Mutations in a nanobody designed against PilH

The target is the twitching motility two-component system response regulator PilH, from unclassified Massilia.

Target sequence: MASQKILVVDDSASQRMLVAALLTQEGHQVIMACDGEEAVRLSKSELPDLIIMDIVMPGLNGFQATRAITSDEATWHIPVILLTSKDMDSDRVWALRQGATAFMNKPLNHSALLELVNTLA

Starting nanobody sequence: EVQLVESGGGLVQPGGSLRLSCAASGFTFTSYILAWFRQAPGKEREGVSGIDAKDDAAYYADSVKGRFTISSDNAKNTVYLQMNSLRPEDTAVYYCARAASEYILALPVRLYAYWGKGTLVTVSS

The predicted pose of the binder on its target:
């Protein structure tokens, strides 16, 4: 299983650290961002292999950050997994329109997240 | 076991129409993106159109927008691709594919794990 450089974006420190711990246990290098603006900046400077992005954040939200990443020549190729705490079909369609690669609901199924990360590798 | 069986390919003149079908079995039809890909001689396989059968959400490559329509019949577990105003550059083997995971939304080829054998579409005078 290949080690990846993964950017985890969530304004909740506890949620961010939970996802980071899961990925680190699997041998991945984890970079963290606490908001959408930091995520966009780090996606360019660090060029991660994968981004896991929470949708609901103050300021630049996860949809907006995803659009910024997927419309930029330097970063458009990076797959983005969007996470939401609400199970709404409209969010899934909107995630697709922003260029997200995948969409998952919270609370996260840990094995499903890890499997998805491996599929996107 | 997942099976995807394409049909409907053939020889057609420029400007003509064809309808491709993909009969799906071995999985919950509404849980995954189903998509059409094509591969022209000497070219890489590319995404054409995809559908989320649960809510009929469809998307298209820019090169086929307005000419191709993807649809599904959930009662028959079948996806269709209606191809109108066909051009010689549409000549390719067309493949039906299912996304590797129910969480996948996008069309990159590497995200699709199950493939039909393909159906040849030739657009020529």
């Amino acid at each position: 299983m290949a080690s990846q450089k993964i950017l985890v974006v969530d304004d909740s420190a506890s949620q961010r650290m939970l996802v980071a711990a899961l990925l680190t246990q699997e041998g991945h290098q984890v970079i963290m961002a606490c908001d959408g603006e930091e995520a966009v900046r780090l996606s360019k400077s660090e060029l991660p292999d994968l981004i896991i992005m929470d949708i609901v954040m103050p300021g630049l939200n996860g949809f907006q950050a995803t659009r910024a990443i997927t419309s930029d020549e330097a970063t458009w190729h990076i797959p983005v997994i969007l996470l939401t705490s609400k199970d709404m079909d409209s969010d899934r369609v909107w995630a697709l329109r922003q260029g997200a690669t995948a969409f998952m609901n919270k609370p996260l199924n840990h094995s499903a997240l890890l499997e998805l990360v491996n599929t996107l590798a | 076991e997942v099976q995807l069986v394409e049909s409907g390919g053939g020889l057609v003149q420029p400007g003509g129409s064809l309808r491709l079908s993909c009969a799906a079995s071995g999985f919950t039809f509404t849980s995954y993106i189903l998509a059409w890909f094509r591969q022209a001689p000497g070219k890489e396989r590319e995404g054409v159109s995809g559908i989320d059968a649960k809510d009929d959400a469809a998307y298209y490559a820019d090169s086929v927008k307005g000419r191709f329509t993807i649809s599904s019949d959930n009662a028959k577990n079948t996806v269709y691709l209606q191809m109108n105003s066909l051009r010689p550059e549409d000549t390719a083997v067309y493949y039906c594919a299912r996304a590797a995971s129910e969480y996948i939304l996008a069309l990159p080829v590497r995200l699709y794990a199950y493939w039909g054998k393909g159906t040849l579409v030739t657009v020529s005078s």

All structures and binding effects described here are computed, not measured.

1. I104V+L105N, in the binder's CDR3 (numbered sequentially along the chain), ranks far worse than the starting design, which remains the baseline. Binder Leu105 nestles among target Arg92, Ala95, Leu96, Ala102 and Phe103 and shares a backbone hydrogen bond with Thr101, while binder Ile104 only grazes the target. The mutant cannot be placed reliably. A polar amide probably suits this largely nonpolar pocket poorly, though either mutation could contribute.

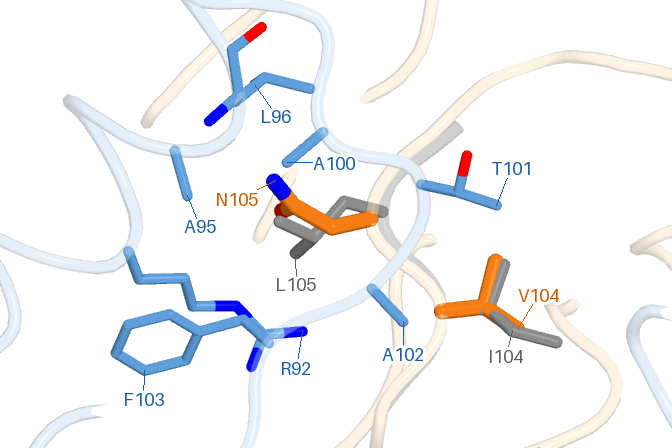
I104V+L105N near target Arg92, Leu96 and Phe103, with old side chains gray, new ones orange and target residues blue. In every panel, a dashed line is a polar contact in that particular model; the text goes by what most predictions agree on, which may be fewer bonds.

2. I104V alone is predicted to impair binding, though less severely than the pair. Binder Ile104 brushes target Thr101, Ala102, Leu116 and Thr119, yet shortening it by one carbon leaves the binding mode uncertain. Such light contacts do not explain the loss.

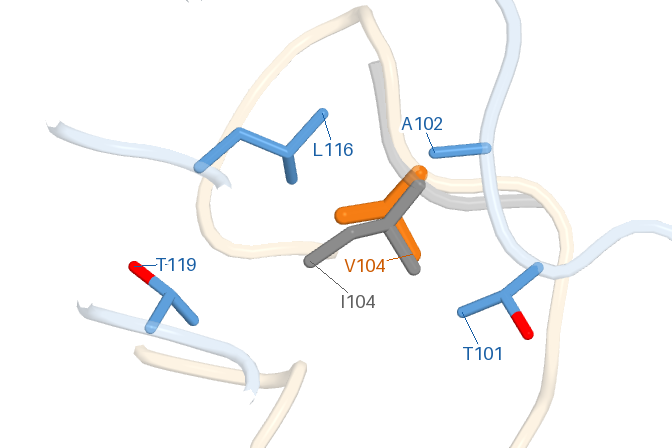
I104V beside target Thr101, Ala102, Leu116 and Thr119.

3. R110I, in CDR3, is strongly disfavored by the calculation. Binder Arg110 scarcely reaches target Pro79 and Leu120, and no dependable complex emerges with isoleucine. A flexible, charged side chain becomes branched and nonpolar, but the contacts offer no clear cause for the penalty.

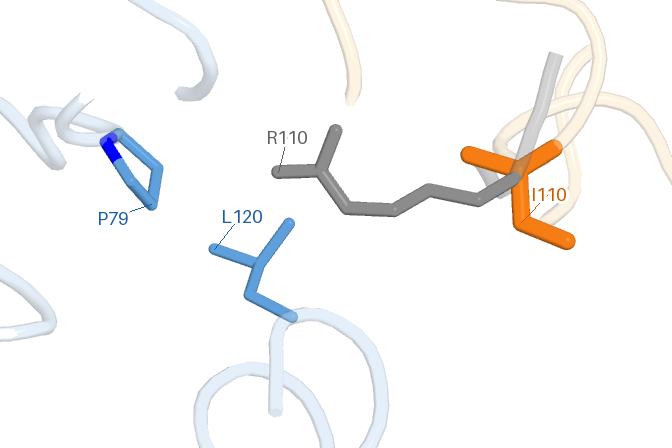
R110I with target Pro79 and Leu120.

4. The CDR3 mutant A106K+L111A is a much poorer predicted binder. In the baseline, binder Ala106 rests on target Thr101, and binder Leu111 on target Leu120. The mutant has no trustworthy placement. Crowding by lysine, loss of leucine's hydrophobic contact, or both may be responsible.

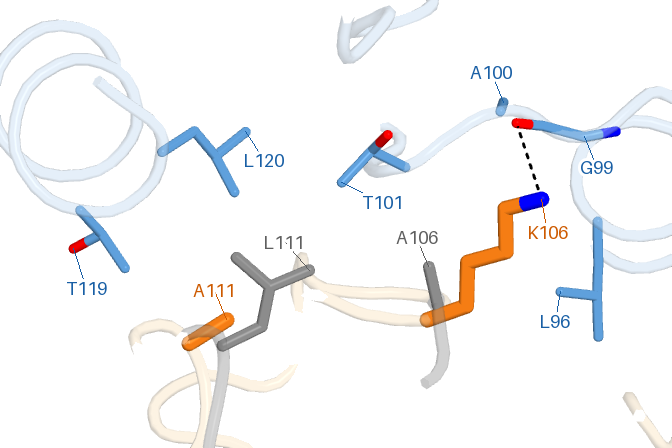
A106K+L111A near target Leu96, Thr101 and Leu120.

5. Y59R, in CDR2, ranks far better and becomes the baseline. Binder Tyr59 lies against target Leu96. Arginine keeps that contact, extends to target Gly99 and hydrogen-bonds to the backbone of Ala100. It likely suits this junction of helix and loop because its aliphatic stem can cover the leucine while its guanidinium reaches a backbone carbonyl. Elsewhere, binder Arg110 gains a hydrogen bond to the backbone of target Leu120.

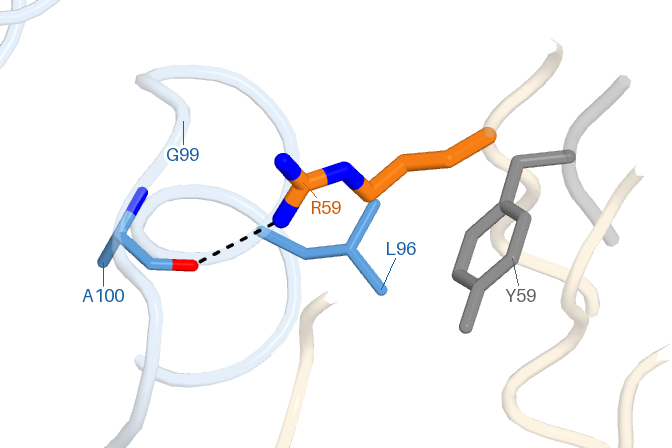
Y59R beside target Leu96, Gly99 and Ala100.

6. I33W+R59Y is far inferior by the score. In CDR1, tryptophan presses on target Leu96, where isoleucine only skimmed Arg92 and Leu96. The restored tyrosine gives up target Gly99 and the bond to Ala100. Binder Ile104 gains packing on target Leu116, but binder Asp55 and Ala57 lose target Val93, and binder Leu105 loses target Arg92. Reversing Y59R plausibly explains much of the decline, leaving tryptophan's own effect unknown.

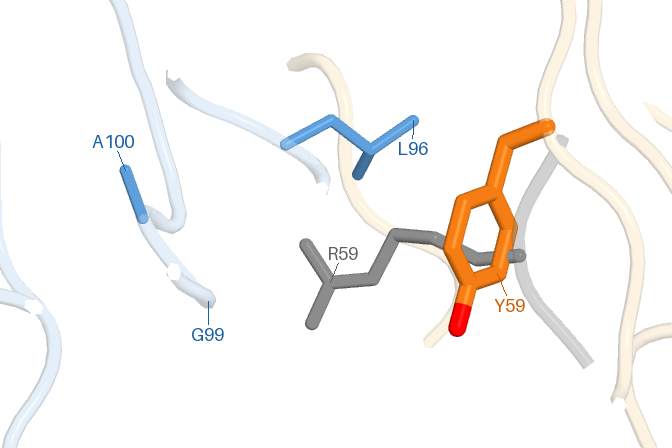
R59Y beside target Leu96, Gly99 and Ala100.

7. L105M ranks worse. Methionine retains leucine's pocket contacts and backbone bond and adds packing on target Ala100 and Thr101, while binder Ala57 loses contact with target Val93. Touching more residues need not mean fitting better: the flexible chain may cost more to immobilize than leucine does.

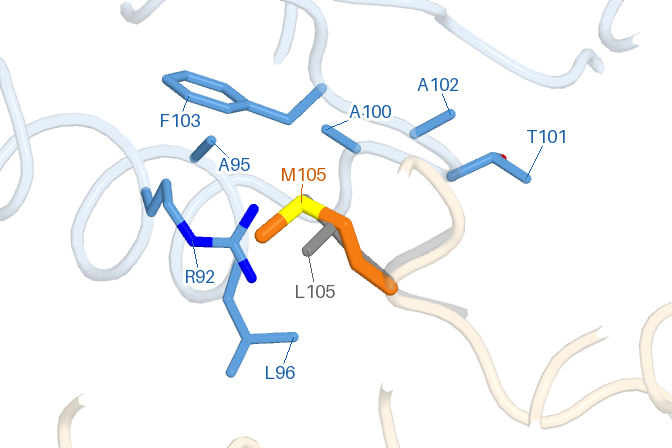
L105M among target Arg92, Leu96, Ala100, Thr101 and Phe103.

8. L105A is predicted to impair binding greatly. Alanine preserves the backbone bond to target Thr101 but packs only against Leu96, abandoning Arg92, Ala95, Ala102 and Phe103. Binder Arg59 also loses target Leu96, and new contacts from binder Ser31 and Asp52 to target Arg92 do not compensate. An underfilled pocket is the likely cause.

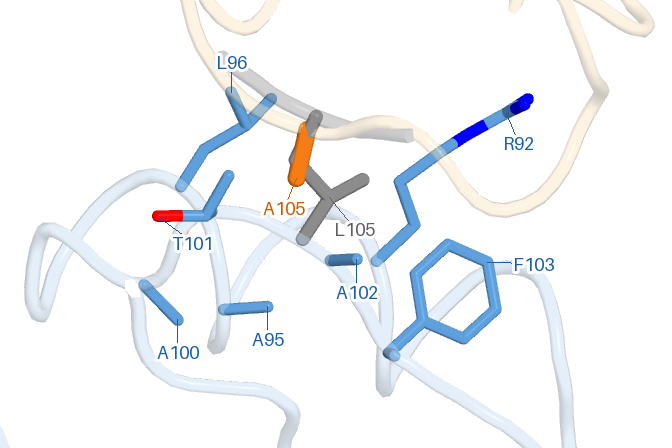
L105A among target Arg92, Ala95, Leu96, Ala102 and Phe103.

9. The calculation strongly disfavors A57M+L105N. Binder Ala57, in CDR2, sits against target Val93, and binder Leu105 fills the pocket between helix and strand. The mutant's pose is too uncertain to assign contacts. Losing leucine is a reasonable suspect given L105A, but methionine's added bulk could also matter.

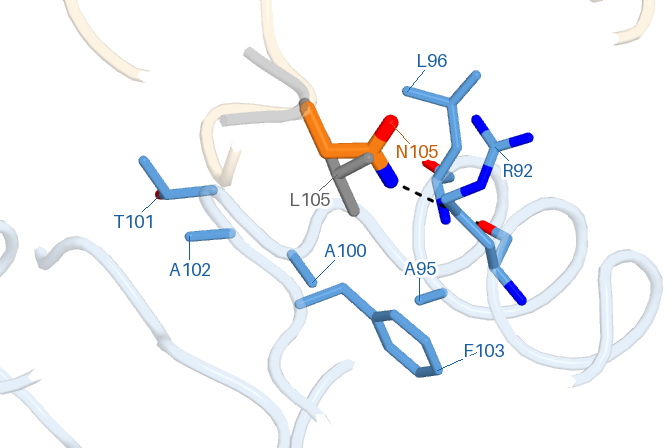
L105N among target Arg92, Ala95, Leu96, Ala102 and Phe103.

10. S101G, in CDR3, ranks far worse. Binder Ser101 makes only glancing contact with target Leu116, yet glycine leaves no reliable model of the complex. The contacts do not account for this, although greater loop flexibility might.

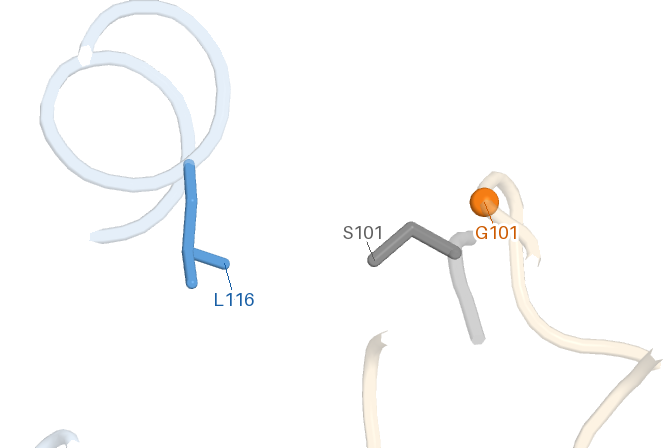
S101G near target Leu116.

11. D55Y, in CDR2, is predicted to improve binding and joins Y59R in the baseline. Binder Asp55 touches target Val93. Tyrosine keeps this contact and both packs against and hydrogen-bonds to target Asp89. The two aspartates lie close in the starting model, so the gain may reflect relief of charge repulsion as well as the new contacts.

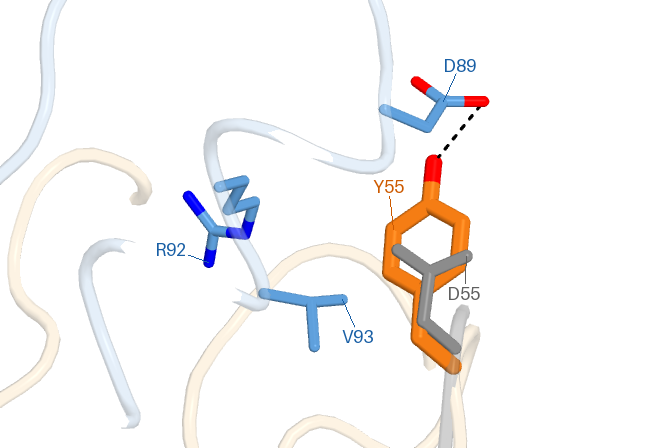
D55Y with target Asp89, Arg92 and Val93.

12. The CDR3 mutant E102D+A106G is a better predicted binder, and both mutations enter the baseline. Binder Asp102 keeps glutamate's backbone hydrogen bond to target Arg92. Binder Gly106 sheds alanine's packing on target Thr101 but preserves the backbone bond. Nearby, binder Leu105 now meets target Ala100, and binder Pro108 meets target Thr101 and Leu120. The loop may settle more closely with smaller residues, but neither mutation can be credited alone.

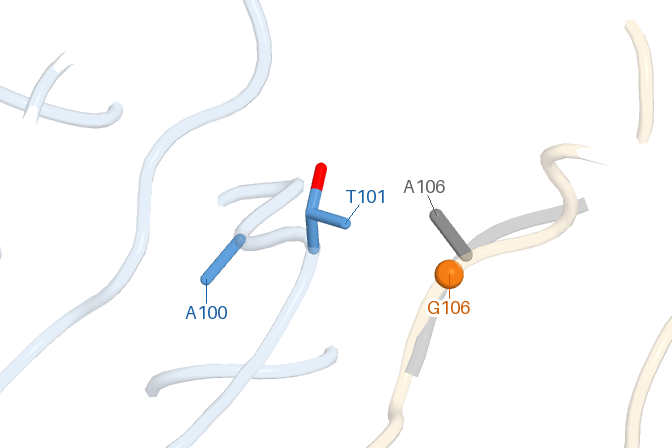
A106G beside target Ala100 and Thr101.

13. R110G ranks about the same and is not retained. Binder Arg110 now hydrogen-bonds to the backbone of target Ala121, whereas glycine merely grazes Thr119. A new salt bridge between binder Lys54 and target Asp89 may offset the loss. Arginine thus appears dispensable here, and the earlier R110I penalty may reflect isoleucine itself or the different baseline.

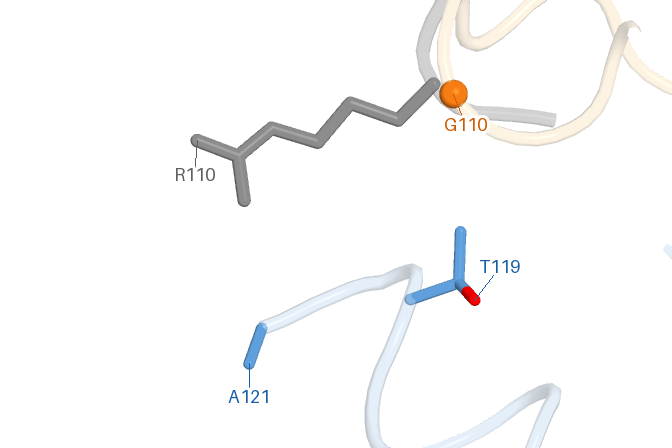
R110G near target Thr119 and Ala121.

14. D52E+R59I, in CDR2, is inferior by the score. Binder Glu52 maintains aspartate's salt bridge with target Arg92 and adds packing there. Binder Ile59 still covers target Leu96 but loses arginine's packing on Gly99 and its hydrogen bonds to the Gly99 and Ala100 backbones. Those missing bonds are the likelier cause, consistent with Y59R, though the two effects are not separated.

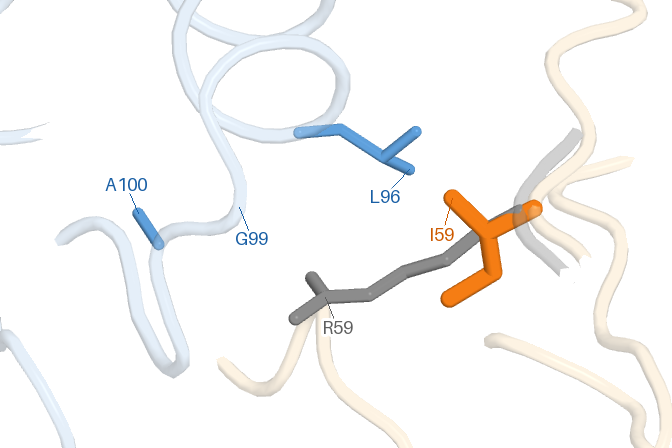
R59I beside target Leu96, Gly99 and Ala100.

15. L105F yields a poorer predicted binder. Phenylalanine keeps the contacts with target Arg92, Ala95, Leu96 and Phe103 and the backbone bond to Thr101, but loses Ala100 and Ala102. Binder Asp52 also loses its salt bridge to target Arg92, and binder Pro108 its contact with target Thr101. The larger, rigid ring seems to fit only at its neighbors' expense.

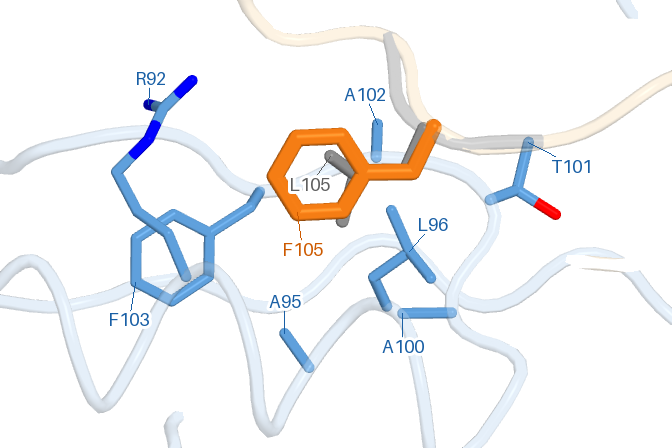
L105F among target Arg92, Leu96, Ala100, Ala102 and Phe103.

The best design overall carries D55Y+Y59R+E102D+A106G. It ranks far better than the start, and its interface is predicted with confidence.

Final sequence: EVQLVESGGGLVQPGGSLRLSCAASGFTFTSYILAWFRQAPGKEREGVSGIDAKYDAARYADSVKGRFTISSDNAKNTVYLQMNSLRPEDTAVYYCARAASDYILGLPVRLYAYWGKGTLVTVSS

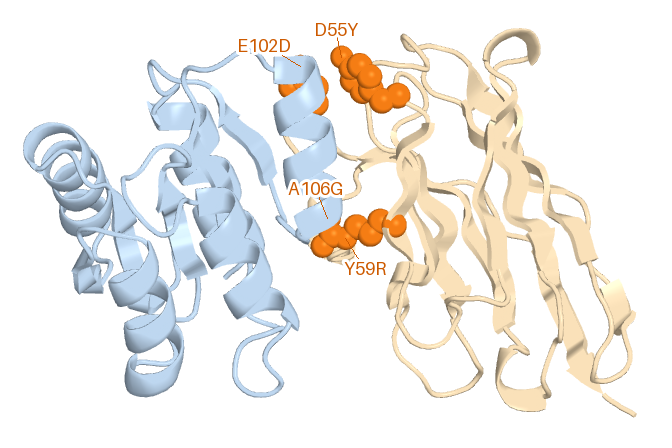
The final complex, with the target pale blue, the binder pale orange and side chains that differ from the start as orange spheres.

The predictions favor a binder whose CDR3 pairs with the PilH backbone and fills the adjoining pocket. Binder Tyr103 makes a backbone bond with target Phe103, and binder Leu105 and Gly106 do so with target Thr101. Position 105 prefers a medium-sized, branched hydrophobic side chain, with leucine outranking alanine, methionine and phenylalanine. Binder Tyr103, Pro108 and Leu111 together cover the nonpolar surface around target Met104, Leu116 and Leu120, although their individual contributions are untested. Binder Asp102 and Gly106 are favored as a pair.

In CDR2, the predictions favor side chains that combine packing with hydrogen bonding: arginine at 59 for target Leu96 and the Gly99–Ala100 backbone, and tyrosine at 55 for target Asp89 and Val93. The best design also keeps acidic Asp52 opposite target Arg92.

The calculations argue against an acid at binder position 55, tyrosine at 59 and isoleucine at 110. Asparagine at 105 and A106K+L111A are also disfavored, on evidence from double mutants only. Binder Ser101 and Ile104 are best left intact, since trimming either is predicted to impair binding despite their slight contact with the target.